Engineer: Which surface does this minibinder cover on its target, a NIPSNAP domain-containing protein from Pseudomonadota?

Target sequence: MTLDHRWLHGAAFAALVLVTTLANATAATPAPEVAEHDDGTRSASIQQLRIYRVHPGNEQAFHDRFRDHALRIMARHGFDVLATWETESEGLTEFAYLLEWPDTETMQARWADFMADEEWAAIKRETGQRHGRFVDGIEDRTLRPTPYSPRSRFLPAD

Starting binder, 69 residues: MEEYTEADRRVLERLRREYPEYYESLAFLYAIFRKRSLKDTGASPEEIYRLLQVAAENYKADGGGEFLA

Structure prediction before any mutation:
């Protein structure tokens, strides 16, 4: 599972990276002041890009489930979905969406809540019984804006 | 207090036995929920186990392993 090609199946590489990074993203703390030194660059939001390979034949069912259920359940757990896209590569439909997070700790916590959501599990079970497999693979990338990006954040800071 | 207790280990052993295919993803989520429990929610290892049963169903439903955790 955790081989160089494993990121093509989505989860393994990202999970391993997140576990170690979270455990040790240490705050190598400069706790200078309390506010972690995180100003400037670390207070800049991060983005998360996800690309799903949609199982052939289930494109409409996938979009129906994402549009009608996933978006609102994600919103319930504090996800900020900035945009969604569809593309086709090698005859396969791919679905992409972009999220924004204030930091990786928040990202991981909200994803844990989403993955433990009972309504989402029930919807996926019901739609899976009706249509079969929806997703054949996912790519997941955490993105940090470069200093020269025209935008480092898409949502208002508050 | 960060070290896993006997109750934590029993839950993790149960998850490994019941969901071997998803164990690494579930163990990752366990750590997240446990950190939150120690910080503010107070959830017991058994309560976290029940959340992870739901997560296991979510991983299973699309036929895929973890997609982010």
């Amino acid at each position: 599972m955790t081989l160089d090609h494993r990121w093509l199946h989505g989860a393994a590489f990202a999970a391993l990276v997140l576990v170690t990074t979270l455990a040790n993203a240490t705050a190598a703390t400069p706790a200078p002041e309390v506010a972690e030194h995180d100003d400037g660059t670390r207070s800049a939001s991060i983005q998360q890009l996800r690309i799903y390979r949609v199982h052939p034949g289930n494109e409409q069912a996938f979009h129906d489930r994402f549009r009608d259920h996933a978006l609102r359940i994600m919103a319930r757990h504090g996800f900020d979905v900035l945009a969604t896209w569809e593309t086709e590569s090698e005859g396969l439909t791919e679905f992409a969406y972009l999220l924004e997070w204030p930091d990786t700790e928040t990202m991981q916590a909200r994803w844990a809540d989403f993955m433990a959501d009972e309504e989402w599990a029930a919807i996926k079970r019901e739609t899976g019984q009706r249509h079969g497999r929806f997703v054949d693979g996912i790519e997941d990338r955490t993105l940090r804006p470069t200093p020269y990006s025209p935008r480092s954040r898409f949502l208002p800071a508050d | 207090m960060e070290e896993y207790t006997e109750a934590d280990r029993r839950v993790l052993e149960r998850l490994r036995r019941e969901y071997p295919e998803y164990y690494e993803s579930l163990a990752f989520l366990y750590a997240i929920f446990r950190k939150r429990s120690l910080k503010d929610t107070g959830a017991s290892p058994e309560e976290i186990y029940r959340l992870l049963q739901v997560a296991a169903e979510n991983y299973k439903a699309d036929g895929g392993g973890e997609f982010l955790a």

Analyst: Mainly a helical stretch from target E105 to K124. Binder helix 2 lies against target Q108, A112 and A116, while helix 3 covers M115, A116 and their neighbours, with salt bridges at either end. The structures and effects on binding are a model's plausible estimates, and none is measured.

Engineer: A43R changes a binder loop residue with no steady target contact. Does this variant bind more tightly than the starting design?

Analyst: Yes, more tightly, in the prediction. R43 makes no steady contact either, but the binder shifts: its R36 gains packing against target A109, and its I32 leaves target A112. The benefit is presumably indirect. A43R enters the baseline.

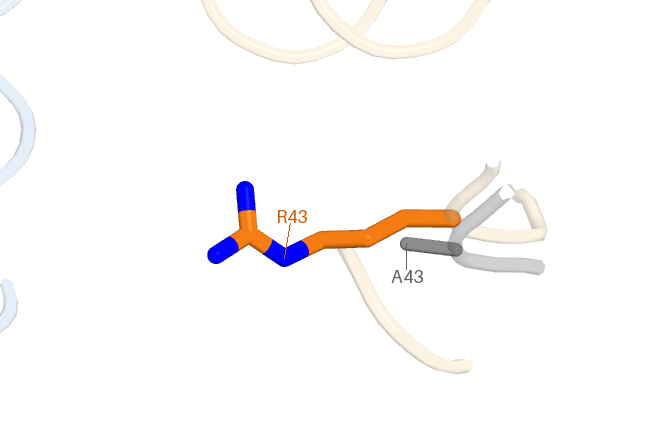
Binder change A43R, with the old side chain gray and the new one orange; target residues, blue in close-ups, are too distant to appear here. The close-ups each come from a single predicted structure, whose polar contacts are dashed; a bond that most other predictions lack is treated as absent in the text.

Engineer: The binder's last residue, A69, has no stable partner on the target. How would you describe the impact of A69V?

Analyst: Negligible, most likely. In a shifted pose, V69 nestles against target Y52, M74, W111, F114 and W120, and its backbone hydrogen-bonds to R65. Why this brings no predicted gain is unclear. The baseline keeps A69.

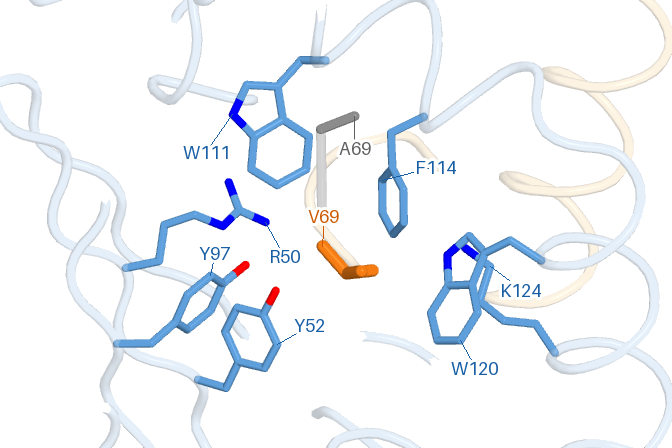
A69V, with the old binder laid onto the new pose, and target residues including Y52, W111, F114 and W120.

Engineer: S25M changes a helix 2 serine that grazes target L8, and A69H changes that same free terminal alanine. Is this double variant a poorer binder than the baseline?

Analyst: No, it is predicted to be equivalent. The pose moves, M25 finds no steady partner, and H69 rests on target I138, while binder Y59 loses target M115. Gain and loss may cancel. Neither change is kept.

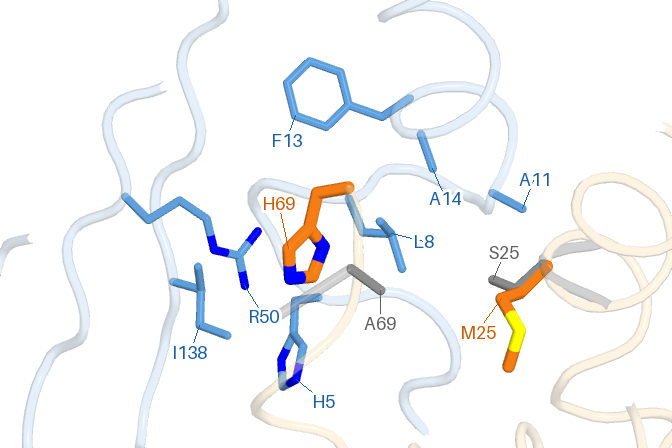
S25M and A69H, with the old binder laid onto the new pose, and target residues including L8, R50 and I138.

Engineer: In the binder's tail, E66 lies against target I138, and F67 brushes R50, M115, K124 and I138. True or false: E66L with F67G changes binding very little.

Analyst: True, as modelled. After a shift, L66 only skims target R133, V135 and D136, and G67 skims A14, K124 and I138. Neither original side chain seems essential here. The baseline stands.

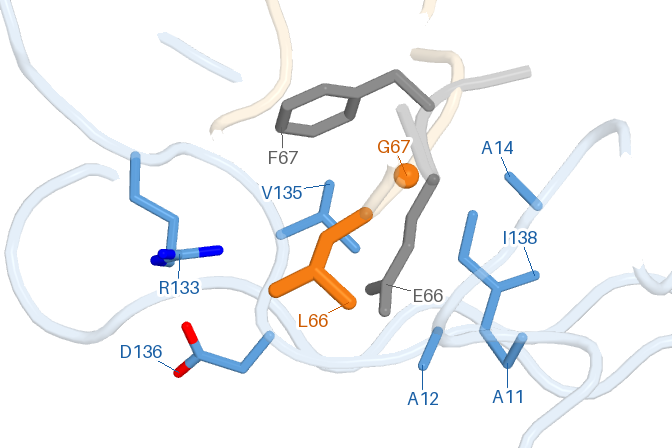
E66L and F67G, with target residues including R133, V135, D136 and I138.

Engineer: On binder helix 2, Y23 has no steady contact and F28 just reaches target Q108. Should Y23A with F28Y go into affinity maturation?

Analyst: Yes, the pair is predicted to boost binding. A23 has no steady contact and Y28 still only grazes Q108, but the pose adjusts and binder F67 settles onto target I138. That may help, though neither change can be credited alone. Both join A43R in the baseline.

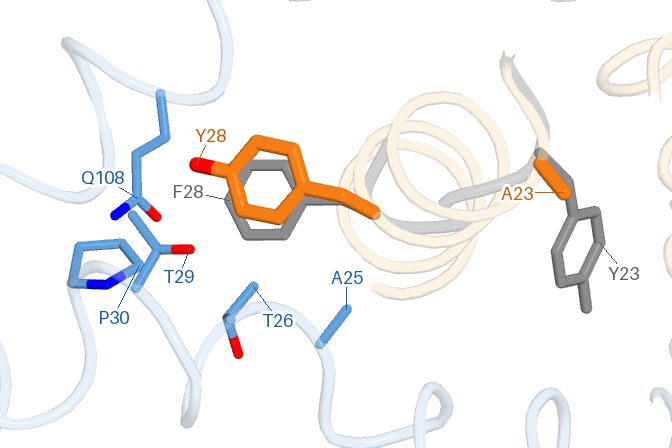
Y23A and F28Y, with the old binder laid onto the new pose, and target A25, T26, T29, P30 and Q108.

Engineer: Binder D62, on helix 3, forms salt bridges with target R65 and K124, and the backbone of A69 now hydrogen-bonds to K124. How does D62S with A69V alter recognition?

Analyst: Predicted recognition worsens sharply, and no reliable pose emerges. A69V alone is neutral on the earlier baseline, so suspicion falls on D62S: serine lacks the negative charge that complements those two basic residues. Both changes are dropped.

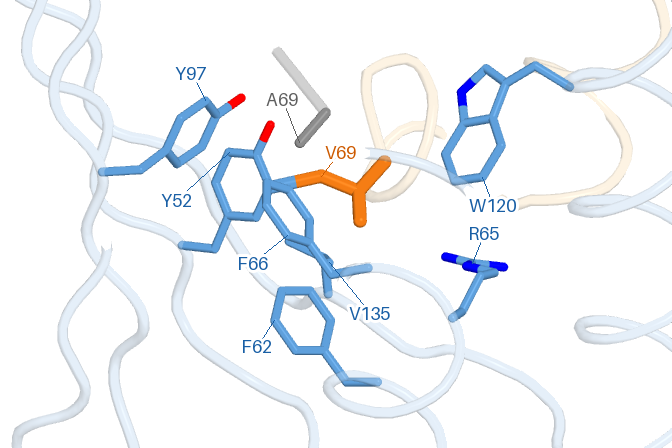
A69V, with target residues including Y52, R65, W120 and V135.

Engineer: Binder F33, on helix 2, covers target A112 and A116. Does the F33D variant bind more tightly than the baseline?

Analyst: No, it is expected to bind far less tightly, and it cannot be placed with confidence. Two alanines offer a low, nonpolar surface that suits an aromatic ring. Aspartate probably loses that packing and brings a negative charge near target D113. F33 stays.

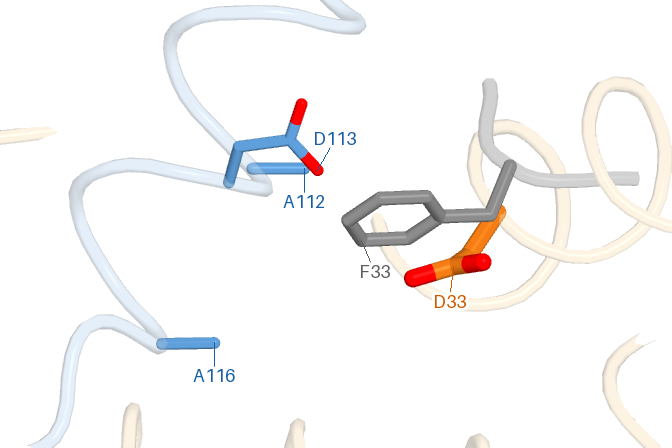
F33D, with target A112, D113 and A116.

Engineer: Its neighbour I32 leans on target Q108. What impact does I32W have on binding?

Analyst: Strongly negative, the prediction says, with no dependable pose to inspect. Tryptophan is much bulkier than isoleucine and may not fit where the helices meet. The baseline keeps I32.

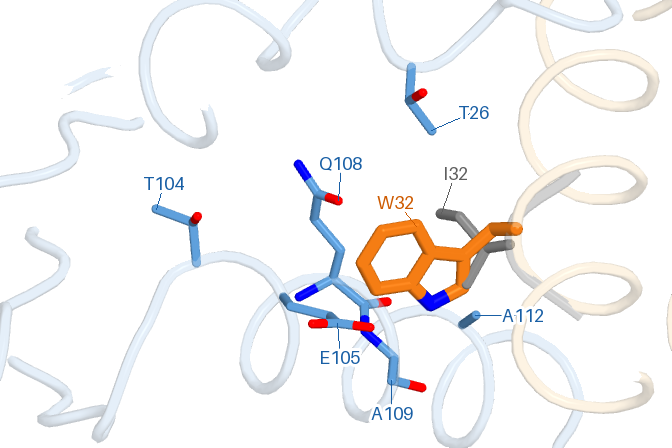
I32W laid onto the earlier design's pose, with target residues including E105, Q108, A109 and A112.

Engineer: Binder N58, on helix 3, sits against target M115 and A121 and hydrogen-bonds to K124 and the M115 backbone. In the tail, L68 contacts target W111 and M115, with a backbone hydrogen bond to R50. Does N58L with L68I make a poorer binder?

Analyst: Yes, a far poorer one by prediction, with its placement uncertain. Leucine cannot reproduce the hydrogen bonds of asparagine's amide, which is a plausible cause, but isoleucine's different branching could also matter. Neither is carried forward.

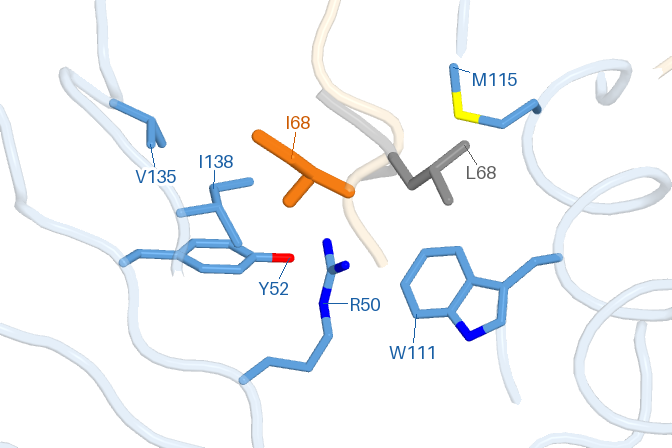
L68I laid onto the earlier design's pose, with target residues including R50, W111 and M115.

Engineer: Binder A27, on helix 2, has no lasting contact, while L51, on helix 3, rests on target A116. True or false: A27M with L51Y changes binding very little.

Analyst: False; computed binding deteriorates. Y51 still meets A116, but the pose shifts. The larger ring may disturb how the helix sits, although M27 could contribute. The baseline is unchanged.

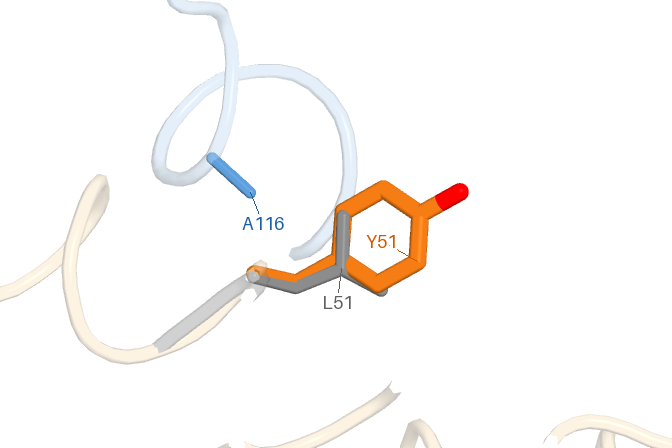
L51Y, with the old binder laid onto the new pose, and target A116.

Engineer: On binder helix 2, L29 and F33 share target A112, and F33 also covers A116. Should L29E with F33H go into affinity maturation?

Analyst: No, the pair is predicted to undermine binding badly. In the altered pose, E29 only brushes target A112 and M115, and H33 keeps A112 but not A116. Binder R36 also loses its hydrogen bond to the target's A109 backbone. Polar side chains probably suit this patch poorly, so both changes are left out.

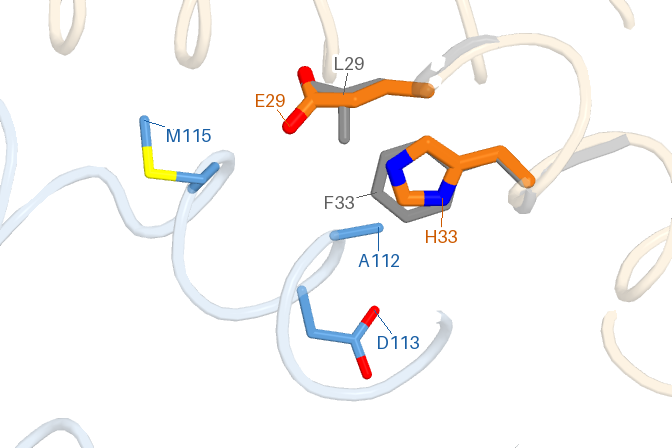
L29E and F33H, with the old binder laid onto the new pose, and target A112, D113 and M115.

Engineer: Back to binder L51, resting on target A116. How does L51F alone alter recognition?

Analyst: It worsens greatly in the model. F51 reaches both target A112 and A116, but the binder shifts, its F33 loses A116, and its K39 loses a salt bridge to target E105. Binder F67 swaps target I138 for M115. The ring seems to compete with F33 for the same small patch. L51 stays.

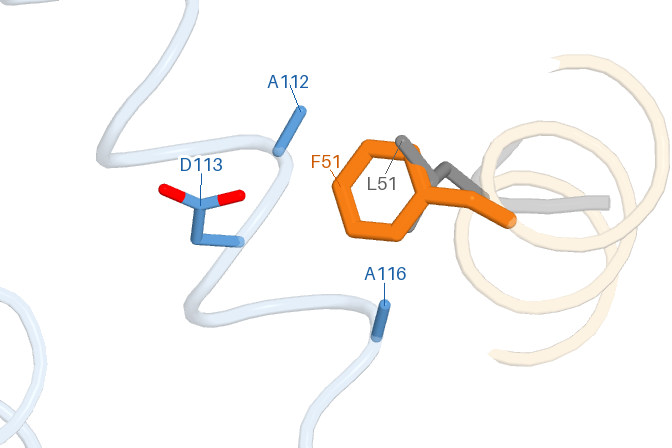
L51F, with target A112, D113 and A116.

Engineer: Binder R16, on helix 1, has no consistent target contact. Does the R16V variant bind more tightly than the baseline?

Analyst: No, about as tightly, by prediction. V16 has no steady partner either, which probably explains it, although a shift brings binder Y28 against target V19. The change is not adopted.

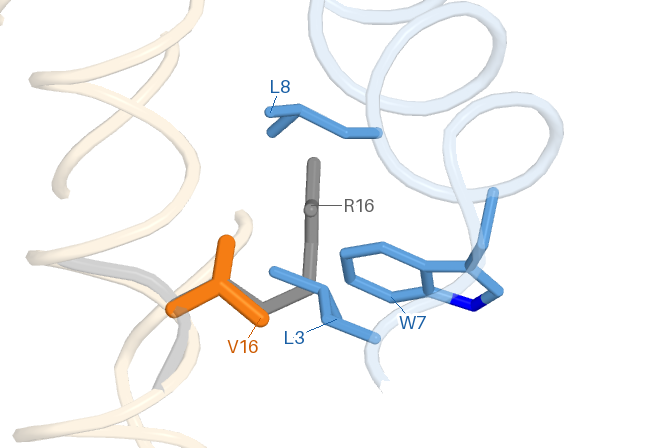
R16V, with the old binder laid onto the new pose, and target L3, W7 and L8.

Engineer: Binder A69 holds target K124 through its backbone. How would you describe the impact of A69E?

Analyst: Most likely negligible. With the pose adjusted, E69 lies against target Y52 and forms a salt bridge with R65, while binder F67 gains target V135. Ordering a flexible end and stripping water from its charge may cost as much as these contacts return. A69 remains.

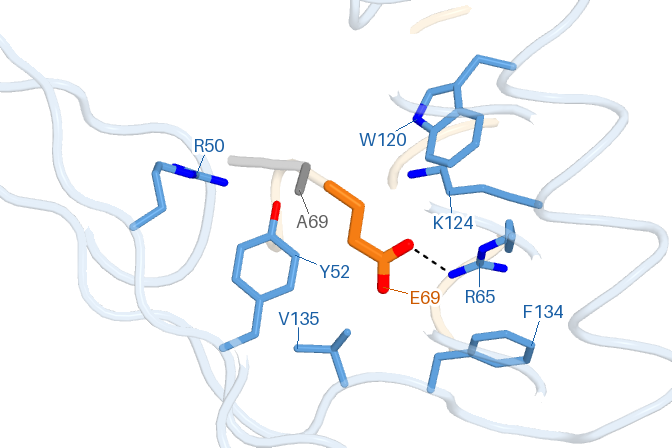
A69E, with target residues including Y52, R65, K124 and V135.

Engineer: Binder L68 touches target W111 and M115, and its backbone bonds to R50. Is the L68D variant a poorer binder?

Analyst: No, it is computed to be equivalent. D68 instead meets target Y52 and V135, with a backbone hydrogen bond to W120. The backbones of binder G63 and A69 gain bonds to target R133 and Y52, respectively. The tail apparently compensates by rearranging, which makes N58L the likelier cause in the earlier pair. The baseline keeps L68.

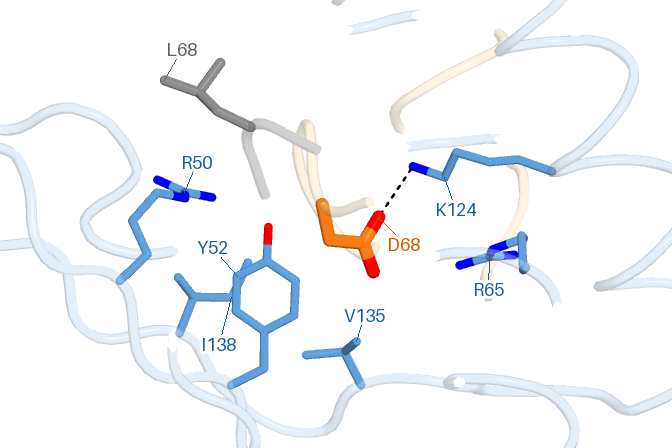
L68D, with the old binder laid onto the new pose, and target residues including R50, Y52 and V135.

Engineer: Binder E13, on helix 1, lacks a steady contact, and Y59, on helix 3, presses on target M115. True or false: E13K with Y59S changes binding very little.

Analyst: False; predicted binding weakens. Neither new residue holds the target steadily. As the pose shifts, binder N58 loses its packing against M115, while binder L29 and F67 move onto it, F67 leaving target I138. Losing the tyrosine ring is the likelier cause, though it is not isolated. Neither change is kept.

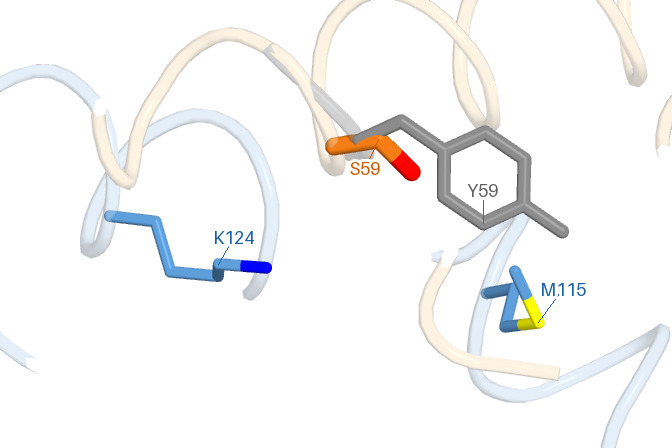
Y59S, with the old binder laid onto the new pose, and target M115 and K124.

Engineer: Binder F33 spans target A112 and A116, and A61, on helix 3, sits against target K124. Should F33A with A61F go into affinity maturation?

Analyst: No, they are expected to weaken binding severely, and no trustworthy pose results. Removing the F33 ring fits the other losses at that position, but F61 might also crowd K124. Both are set aside.

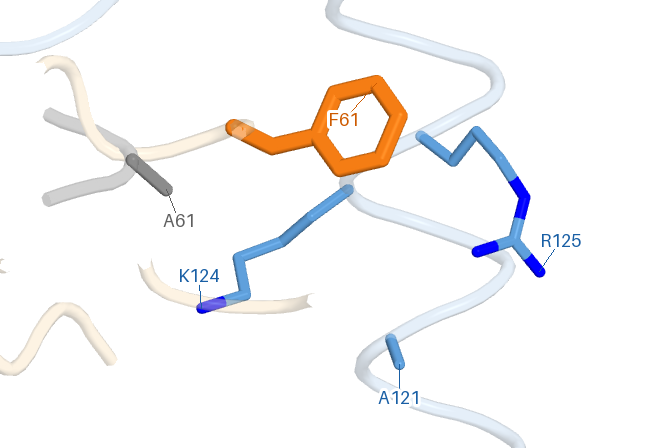
A61F, with target A121, K124 and R125.

Engineer: Which design comes out best overall?

Analyst: The baseline carrying Y23A, F28Y and A43R. It is predicted to bind better than the start, with a confidently modelled interface. None of those residues makes a firm target contact, so their effect is presumably indirect.

Final sequence: MEEYTEADRRVLERLRREYPEYAESLAYLYAIFRKRSLKDTGRSPEEIYRLLQVAAENYKADGGGEFLA

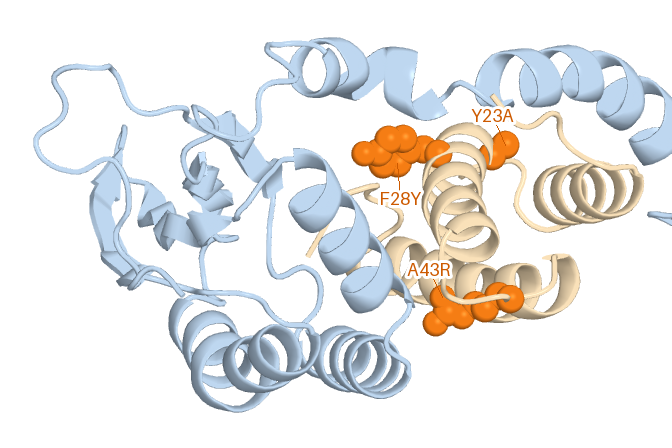
The final complex, with the target pale blue, the binder pale orange, and the side chains changed by Y23A, F28Y and A43R as orange spheres.

Engineer: What does this target want from a binder?

Analyst: The predictions favor closely fitted hydrophobic side chains over target Q108, A112, M115 and A116. On the binder, that means an aromatic ring at F33, medium-sized aliphatic residues at I32 and L51, and probably L29 and the ring of Y59, though those two change only in pairs.

Around that core, they appear to favor a hydrogen-bonding amide at binder N58 and a negative charge at D62, facing target R65 and K124. Binder K35 and K39 pair with target E105, and binder R36 with target D113, although no variant tests those positions.

They argue against polar or small residues at binder position 33 and bulky rings at 32 or 51. The tail tolerates several substitutions, but extra contacts from its last residue bring no predicted gain.